# Design review: an antibody Fv against a bacterial protein-serine/threonine phosphatase

Target phosphatase: MNADTKRPKRQRRTKHNLTLQDYMTKHSPLKAGLKVTDEDENLEDVNQITRRIYLGNVQSAKSKKFFEDKKITAVLNCTKDIPNTFSKKDVEYMRIPVDDSLKERDFELMYKYMPVICEFIHKHADIQKNNILVHCAMGRERSAIAVAAYFVCKHRMTPHDACKYVMDKRPEAFWYGKSVNFDQALNRYYKDIKKRT

Starting Fv, with heavy (HC) and light (LC) chains each numbered sequentially: VH: EVQLVQSGAEVKKPGESLKISCKGSGYNLAHGSMGWVRQMPGKGLEWMGMILPYDSDTRYSPSFQGQVTISADKSITTAYLQWSSLKASDTAMYYCARSKDVDDFDNIEPWGQGTLVTVSS VL: DIVMTQTPLSSPVTLGQPASISCRSSQSLLDDSNNIYLSWLQQRPGQPPRLLIYKASKRASGVPDRFSGSGAGTDFTLKISRVEAEDVGVYYCMQSLEIPVTFGGGTKVEIK

Co-folded model of the target and the binder:
């Protein structure tokens, strides 16, 4: 089906080849000068990543107006503790119960869920042509890496390219950079995807 | 910084084949989709089609379906526009442009510098 | 195919004065999520097109704030608050809601 499932023949290394963690640390919104206070009006609760995929925080997940305006019918809730706000008759929910704990347990759990995350997003956005919200508390780490996993799986992007794509659409994604323990989970998932080709 | 560099101007006769290129500089093409736009002399812009390089999925305007072939190399660094048999009416400027979105053609930056194709007897 | 109609065809403007360009689509450019798929392009003489506005009102990177876009549904407007000499060129609206992507006929902005 897809002749492009194989790694591109010519993926150039530069003399500044960075690990995903090094890249995220260097280019984090905090280091790039995107200073954020509670009064910063340039940051949005939710951003559109593709025509049908939205990435946001808890406020977007609770917003009836957002759900009505954007016709959200599916939610990937990347938290342990934030409630699913709307009726399950109207919205199909999936929960990925992970914390931003920096603990091995949460890394392993996120990695284990990446295939399921990819298939849930694909089902709603690509197959059913429905609009999906992917969220966590701040929309910065857990949910951002979940969307990156979708791009790794379905668009065969490298972890670097997937994360950069997400950061380009949501400026506050991967806010802290150096504290992202899920970059290793994404790298591992990418290796799994490459083995199948 | 991201640039698209197109192959040079071409002077051709009707019936000849042609393949022109659009190469990304400073990035690979994987961060979006690549489209081709025709501008006939003194006329406006016409969308010809696009390629989603990772999937090798091409989408054509009905006006150009079967008339041209859009492709990309496996390294996803170069996109191509190709004719098997040129006509005088193919005389135009051809631009490539990158959409920053994988599934839309609306946030299109950058554009290539253009390739002038002249087809005359 | 969605037909895009621009007015005026030509807009001669005194330096420093505003300019306004209209674009009308044959059908709504709103998708099922209420997003608007209307872009504005600038083509200076002898140059490739350049993105100014996308999603009806979002300025592309590096585009001065004297350029603004507005509109909903089928009626859209590009405004230049104070025309500068470098703004001379042809402006195109573009819809990307549906394939084929289609353009307006263009509006030539020139200095009187």
């Amino acid at each position: 089906m897809n002749a492009d499932t194989k790694r591109p023949k010519r993926q150039r290394r530069t003399k500044h080849n960075l690990t995903l963690q090094d890249y995220m640390t260097k280019h984090s919104p905090l280091k790039a000068g995107l200073k954020v206070t509670d009064e910063d009006e340039n940051l949005e609760d939710v951003n559109q990543i593709t025509r049908r995929i939205y990435l946001g925080n808890v406020q977007s997940a609770k917003s009836k107006k957002f759900f009505e305006d954007k016709k959200i019918t599916a939610v990937l809730n990347c938290t342990k503790d934030i409630p699913n706000t709307f009726s399950k008759k109207d919205v199909e929910y999936m929960r990925i119960p992970v914390d931003d704990s920096l603990k091995e347990r949460d890394f392993e759990l996120m990695y284990k869920y990446m295939p399921v995350i990819c298939e849930f997003i694909h089902k709603h956005a690509d197959i059913q042509k429905n609009n999906i919200l992917v969220h966590c508390a701040m929309g910065r780490e857990r949910s951002a890496i979940a969307v990156a996993a979708y791009f790794v799986c379905k668009h065969r992007m490298t972890p670097h390219d997937a994360c950069k794509y997400v950061m380009d659409k949501r400026p506050e994604a991967f806010w802290y950079g150096k504290s992202v323990n899920f970059d290793q989970a994404l790298n591992r998932y990418y290796k799994d995807i490459k083995k199948r080709t | 910084e991201v640039q698209l560099v197109q192959s040079g101007a071409e002077v051709k006769k009707p019936g000849e084949s042609l393949k022109i290129s659009c190469k990304g500089s400073g990035y690979n093409l994987a961060h979006g989709s690549m489209g081709w736009v025709r501008q006939m002399p003194g006329k406006g812009l016409e969308w010809m089609g696009m390629i989603l390089p990772y999937d090798s999925d091409t989408r054509y305007s009905p006006s150009f379906q079967g008339q041209v072939t859009i492709s990309a190399d496996k390294s996803i660094t170069t996109a191509y526009l190709q004719w098997s048999s040129l006509k005088a009416s193919d005389t135009a400027m051809y631009y490539c442009a990158r959409s920053k979105d994988v599934d839309d053609f609306d946030n299109i930056e950058p554009w290539g510098q253009g390739t002038l194709v002249t087809v005359s007897s | 195919d969605i037909v895009m109609t621009q007015t005026p065809l030509s807009s001669p403007v005194t330096l420093g004065q505003p300019a306004s360009i209209s674009c009308r689509s044959s059908q709504s450019l709103l998708d099922d999520s209420n997003n608007i798929y209307l872009s504005w392009l600038q083509q200076r003489p002898g140059q490739p097109p350049r993105l100014l506005i996308y999603k009806a009102s979002k300025r592309a990177s590096g585009v001065p704030d004297r350029f603004s876009g507005s509109g909903a549904g089928t009626d859209f407007t590009l405004k230049i608050s104070r025309v500068e000499a470098e703004d001379v060129g042809v402006y195109y609206c573009m819809q990307s809601l549906e394939i084929p992507v289609t353009f307006g006929g263009g509006t030539k902005v020139e200095i009187k």

Every structure and effect reported here is a computed prediction, not a measurement.

## CDR-L1 and the heavy-chain loops

Design 1. Should the binder carry LC Asp32Glu/Ser33Tyr, its affinity is predicted to fall. In the starting complex, LC Asp32 forms a salt bridge with target Arg52, and LC Ser33 hydrogen-bonds to target Asn131. The variant has no reliable pose, but since the charge is conserved, added length or bulk may be the problem. The starting Fv remains the parent sequence, the best so far and the base for further mutations.

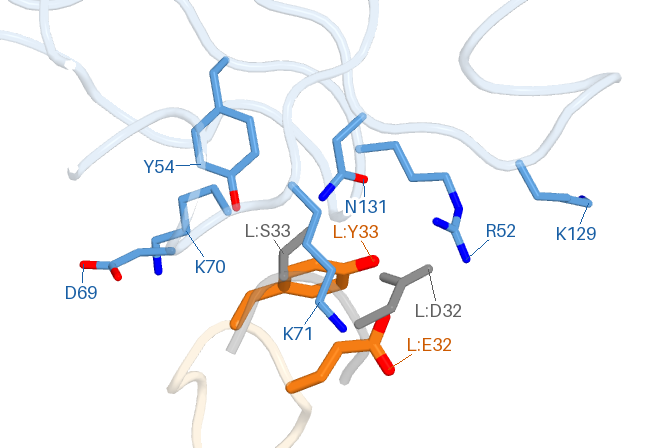
LC Asp32Glu/Ser33Tyr near target Arg52 and Asn131, with old side chains gray, new ones orange and target residues blue. In every panel, a dashed line is a polar contact in that particular model; some don't hold up in repeat predictions, and the text doesn't count them.

Design 2. As long as HC Asp57Asn/Val102Leu is included, the binder is expected to track the parent sequence closely. HC 57 makes no lasting contact in either form. HC Val102 rests against target His155 and Tyr165, whereas leucine reaches Phe151, Met157 and Tyr165, keeping the backbone hydrogen bond to Tyr165. The HC Lys100 backbone also gains a bond to target Lys169. This hydrophobic patch seems to accept either side chain. Neither mutation is kept.

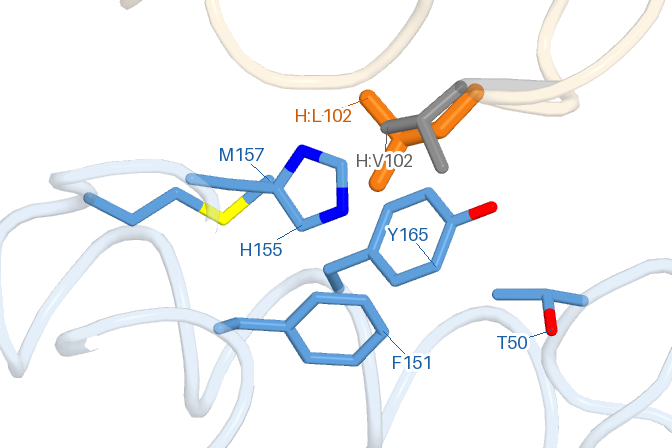
HC Val102Leu beside target Phe151, His155, Met157 and Tyr165.

Design 3. With HC Tyr54Arg/Lys100Leu and LC Tyr37Ser applied, predicted binding is greatly reduced. In the parent sequence, HC Tyr54 lies against target His155, Arg156 and Met157, HC Lys100 grazes target Tyr165 and Lys169, and LC Tyr37 leans on target Arg51. The variant cannot be placed confidently. Losing the aromatic rings, or putting a positive charge near target Arg156, could be responsible. All three mutations are dropped.

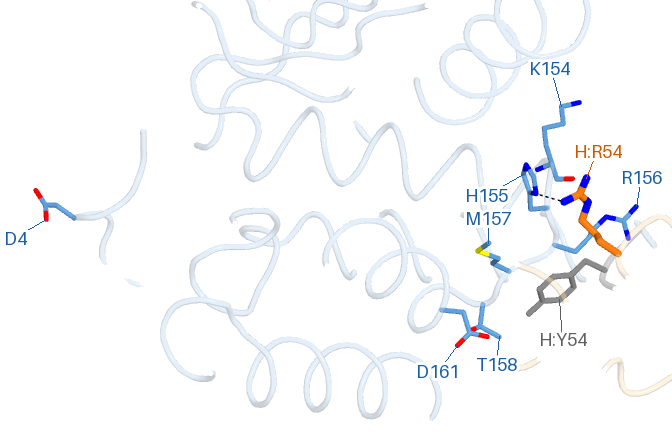
HC Tyr54Arg near target His155, Arg156 and Met157.

Design 4. With HC Asn28His and LC Ser33Asn, the binder is modelled to grip the target less well. HC Asn28 only brushes target Asp161, while LC Ser33 bonds to target Asn131. Asparagine can also form hydrogen bonds, but may be too large for the serine's place. Without a dependable pose, neither mutation can be singled out, and the parent sequence stands.

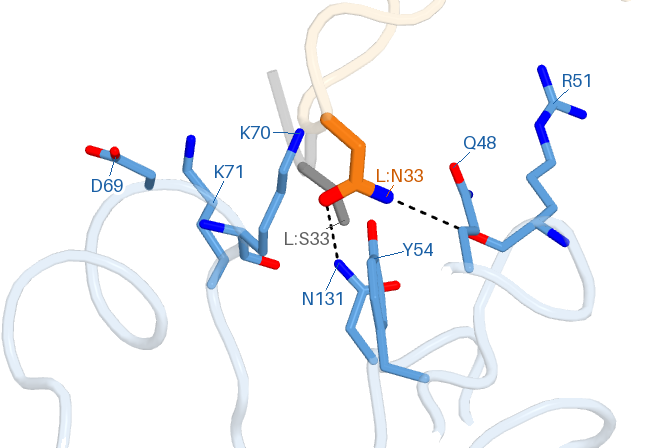
LC Ser33Asn near target Asp69, Lys70 and Asn131.

## CDR-H2 and the CDR3 loops

Design 5. If HC Pro53His and LC Ser96Glu are engineered in, the target is predicted to find the binder a much looser partner. HC Pro53 has no stable contact but may shape the loop that presents HC Tyr54. LC Ser96 bonds to target Arg51 through its backbone, so an acidic side chain there need not reach the arginine. No trustworthy pose emerges to test either idea, and the pair is discarded.

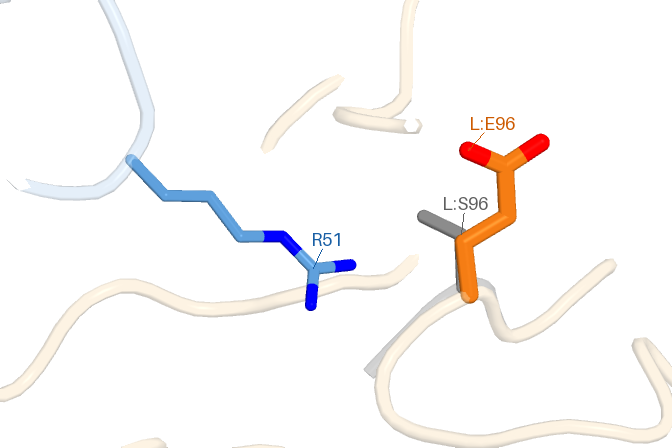
LC Ser96Glu beside target Arg51.

Design 6. Should the binder carry HC Tyr54Trp/Asp101Leu and LC Ser96Leu, its computed affinity falls sharply. Tryptophan enlarges the ring lying against target His155, Arg156 and Met157. Leucine at HC 101 cannot keep the salt bridge to target Lys169, and at LC 96 it adds bulk near target Arg51. Any of these could contribute, as the new binding mode is uncertain. None is retained.

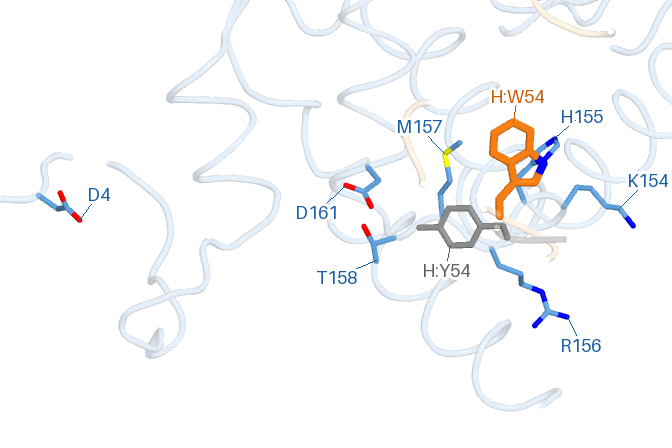
HC Tyr54Trp near target His155, Arg156 and Met157.

Design 7. With HC Met34Ile/Asp55Phe included, the binder is expected to underperform the parent sequence. HC Met34 does not steadily engage the target, and HC Asp55 just reaches target Lys154 and His155. A phenyl ring may suit that polar edge poorly, or isoleucine may disturb the Fv's own packing, but there is no reliable complex to show which. Both mutations are set aside.

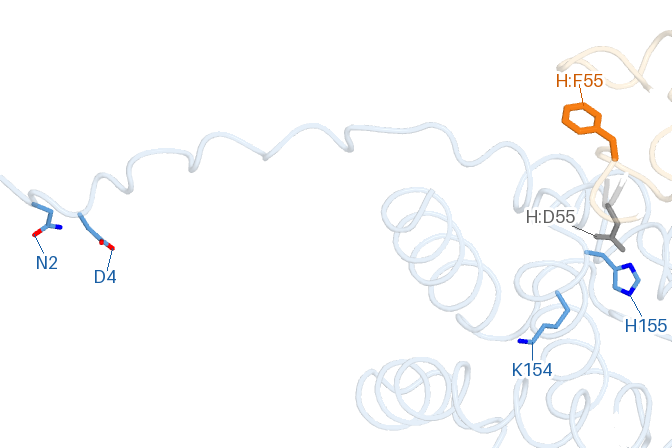
HC Asp55Phe near target Lys154 and His155.

Design 8. With HC Asp55Tyr/Asp101Leu/Val102Ala, the modelled grip is far weaker. Besides placing a ring near target Lys154, these mutations remove the charge paired with target Lys169 and shrink the side chain nestled against target His155 and Tyr165. The pose is unresolved, but losing polar and hydrophobic support together in CDR-H3 is a plausible cause. The parent sequence is unchanged.

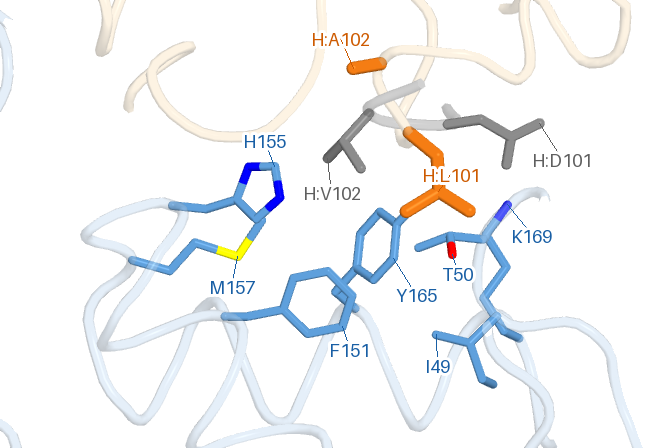
HC Asp101Leu/Val102Ala, laid onto the earlier design's pose, near target His155, Tyr165 and Lys169.

Design 9. If HC Tyr54Leu and LC Ser33Asp are introduced, the binder is predicted to be a far looser partner. Leucine lacks the flat face that tyrosine offers target residues 155 to 157. Aspartate replaces the hydroxyl bonded to target Asn131 with a charge that nearby Asp69 on the target might repel. No convincing pose confirms either explanation, and neither mutation goes forward.

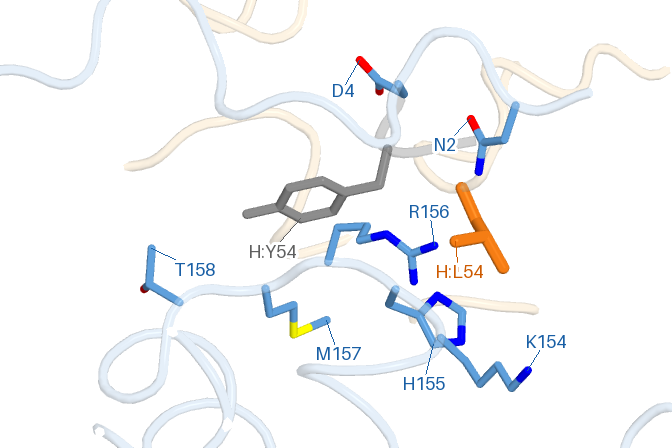
HC Tyr54Leu, laid onto the earlier design's pose, near target His155, Arg156 and Met157.

## The Tyr165 patch and the target's light-chain face

Design 10. Should the binder carry HC Val102Leu and LC Ser33Gly, its affinity is predicted to rise. As in design 2, leucine meets target Phe151, Met157 and Tyr165, and the HC Lys100 backbone bonds to target Lys169. Glycine gives up the hydrogen bond to target Asn131 and only skims Asp69, Lys70 and Asn131, while LC Asn35 loses its bond to target Gln48.

Because the leucine brings no clear gain in design 2, glycine is the likelier source, perhaps by letting CDR-L1 settle more easily. That comparison is imperfect, since design 2 also carries HC Asp57Asn. Both new mutations enter the parent sequence.

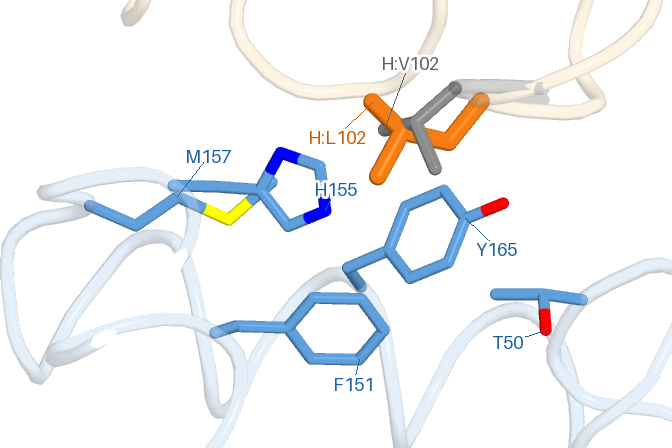
HC Val102Leu among target Phe151, His155, Met157 and Tyr165.

Design 11. As long as LC Tyr37Leu/Leu97Gly is included, predicted binding falls far short of the new parent sequence. Both positions serve target Arg51, LC Tyr37 through packing and LC Leu97 through a backbone hydrogen bond. The variant has no well-defined pose, but removing the ring and making CDR-L3 more flexible could undo the arginine's cradle. The mutations are dropped.

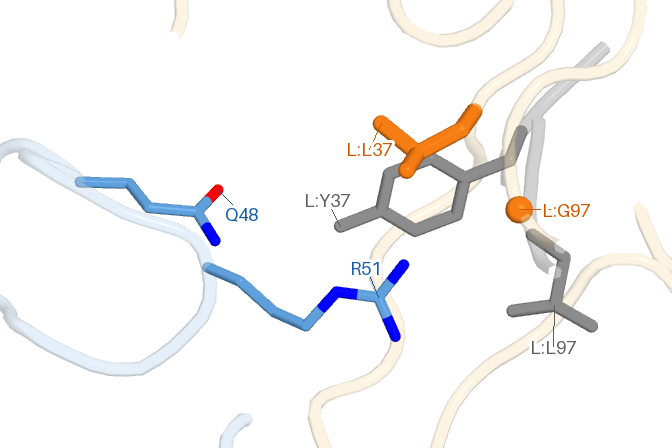
LC Tyr37Leu/Leu97Gly near target Gln48 and Arg51.

## The target helix from Asp161 to Lys169

Design 12. With HC His31Phe/Asp101Asn applied, predicted binding is enhanced. HC His31 sits against target Asp161 and Lys164, and phenylalanine extends that contact to Tyr165. At HC 101, the salt bridge to target Lys169 becomes a hydrogen bond, suggesting that this lysine does not need a charged partner. The two contributions cannot be separated here, and both mutations join the parent sequence.

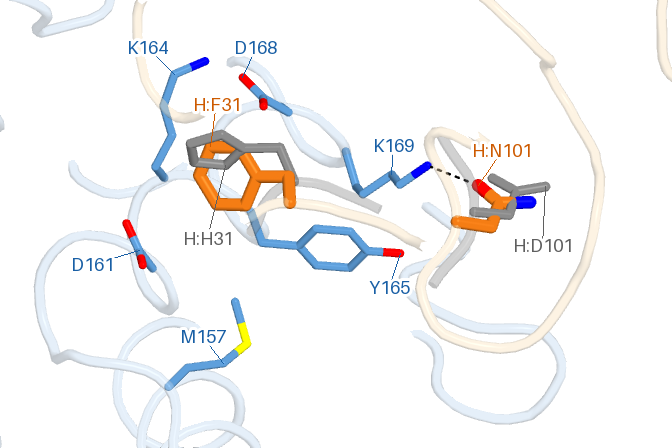
HC His31Phe/Asp101Asn beside target Asp161, Lys164, Tyr165 and Lys169.

Design 13. With HC Phe31His/Asp55Asn/Leu102Val, the binder is modelled to grip the target better. Two of these mutations restore starting residues. HC His31 gives up contact with target Tyr165 but hydrogen-bonds to Asp161, which a phenyl ring cannot do. HC Val102 trades target Phe151 for His155 and still holds Tyr165.

HC Asn55 loses the hydrogen bond that aspartate makes to target His155 in the parent sequence, and only brushes Lys154 and His155. The contacts do not clearly explain the gain, though a neutral amide may cost less than a charge to shield from water. This design becomes the parent sequence.

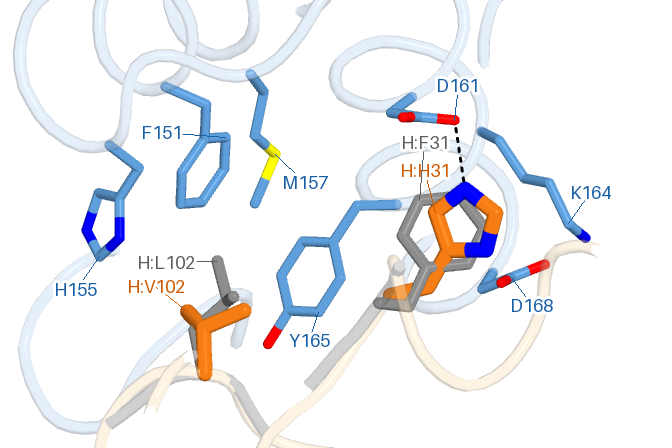
HC Phe31His/Leu102Val near target Phe151, His155, Asp161 and Tyr165.

## Around target Arg51 and Lys169

Design 14. If HC Asp104Ala and LC Asn35Gly are engineered in, the target is expected to find the binder a much looser partner. HC Asp104 lies against target Arg51 in a salt bridge, and LC Asn35 hydrogen-bonds to target Tyr54 and Lys70. Neither replacement keeps a stable contact.

Other contacts shift too. LC Asp31 now pairs with target Arg51 and Arg52, and LC Asp32 exchanges its Arg52 bridge for contact with target Lys71. The bonds from the LC Gly33 backbone to target Lys70 and from HC His31 to target Asp161 disappear. The new salt bridges apparently fail to compensate, and the parent sequence stays.

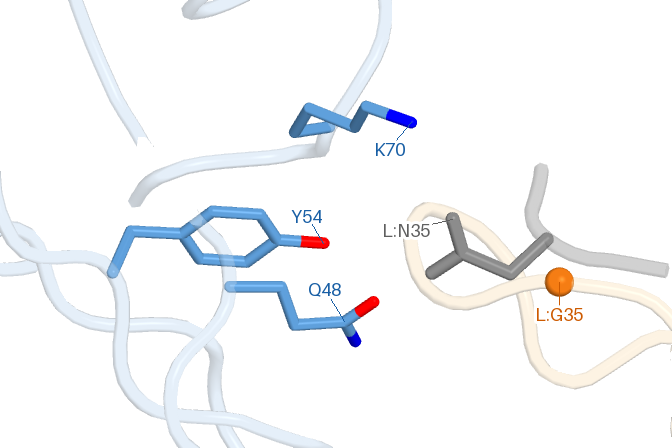
LC Asn35Gly near target Gln48, Tyr54 and Lys70.

Design 15. Should the binder carry HC Asn101Asp and LC Leu97Phe, its computed affinity drops steeply. Aspartate restores the salt bridge to target Lys169, and phenylalanine keeps the backbone bond to target Arg51. However, HC His31 loses its hydrogen bond to target Asp161, and LC Asn35 loses those to target Tyr54 and Lys70. Such distant losses suggest that the Fv sits differently. Neither mutation is kept.

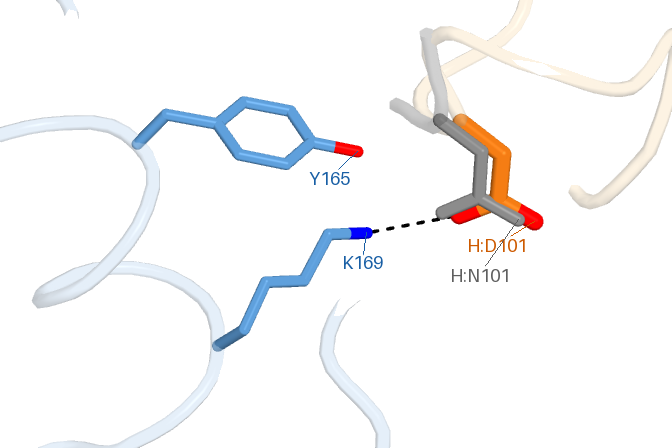
HC Asn101Asp beside target Tyr165 and Lys169.

Design 16. With HC His31Leu/Leu52Phe/Asn101Asp included, the binder is predicted to trail the parent sequence by a wide margin. HC Leu31 touches target Asp161, Lys164 and Tyr165 but cannot supply histidine's hydrogen bond. HC Phe52 loses leucine's faint contact with target His155, and HC Asp101 again bridges to target Lys169. Aspartate's presence in both this loss and the previous one hints that asparagine suits the position better, although no design isolates it. The mutations are discarded.

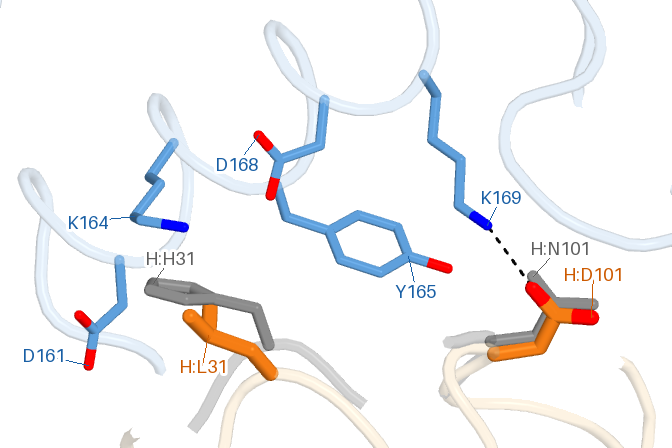
HC His31Leu/Asn101Asp near target Asp161, Lys164, Tyr165 and Lys169.

Design 17. With HC Lys100Gln/Asn101Val and LC Leu97Tyr applied, predicted binding is reduced. The backbone bonds from HC 100 to target Lys169 and from LC 97 to target Arg51 survive. Valine cannot make asparagine's bond to Lys169 and instead meets target Thr50. HC His31 and Val102 gain contact with target Tyr165 and Phe151, respectively.

Meanwhile, HC Asp103 loses its contact with target Thr50 and its bond to the Arg51 backbone, and approaches the like-charged target Asp126. HC Asp104 also packs less closely against Arg51. This disturbance of CDR-H3 probably outweighs the added packing, and the parent sequence is retained.

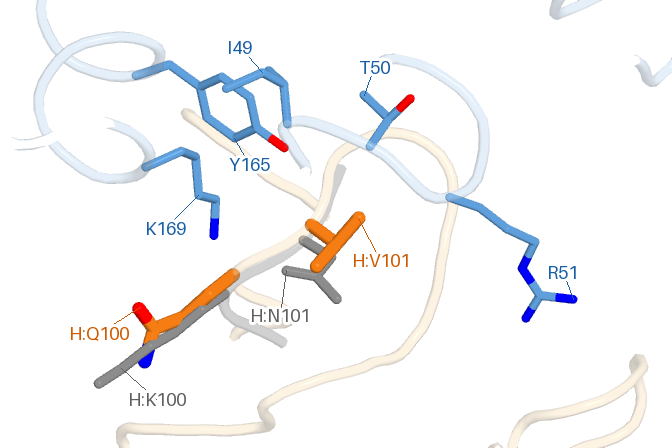
HC Lys100Gln/Asn101Val near target Thr50, Arg51 and Lys169.

## The whole interface

Design 13 is the best overall, differing from the start by HC Asp55Asn/Asp101Asn and LC Ser33Gly. It is predicted to bind far better than the starting Fv, with moderate confidence in the modelled interface.

Final sequence: VH: EVQLVQSGAEVKKPGESLKISCKGSGYNLAHGSMGWVRQMPGKGLEWMGMILPYNSDTRYSPSFQGQVTISADKSITTAYLQWSSLKASDTAMYYCARSKNVDDFDNIEPWGQGTLVTVSS VL: DIVMTQTPLSSPVTLGQPASISCRSSQSLLDDGNNIYLSWLQQRPGQPPRLLIYKASKRASGVPDRFSGSGAGTDFTLKISRVEAEDVGVYYCMQSLEIPVTFGGGTKVEIK

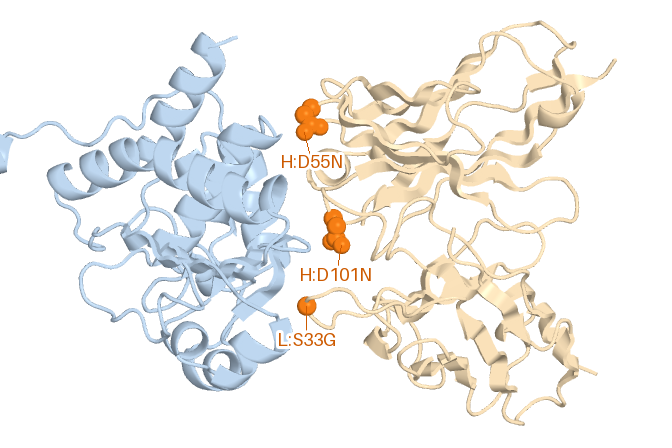
The final complex, with the target pale blue, the binder pale orange and side chains that differ from the start as orange spheres.

The predictions favor a binder that surrounds target Arg51, with acidic side chains at HC 103 and 104, an aromatic ring at LC 37, and backbone hydrogen bonds from LC 96 and 97. Alongside, they favor aspartate at LC 32 for target Arg52, glycine at LC 33, and asparagines at LC 34 and 35 for the target's Asp69 backbone, Tyr54 and Lys70.

On the heavy-chain side, they favor tyrosine at HC 54 against target Met157 and Asp161, and valine or leucine at HC 102 against target Tyr165. HC 31 accepts histidine or phenylalanine, with histidine adding a bond to target Asp161. Neutral amides appear suitable at HC 55 and 101.

Changes to avoid include larger residues at LC 33 or 96, aromatic residues at HC 55, aliphatic residues at HC 101, replacing HC Tyr54, and trimming the side chains around target Arg51. Because every design combines mutations, these preferences are inferences, and an added salt bridge alone is no assurance of better predicted binding.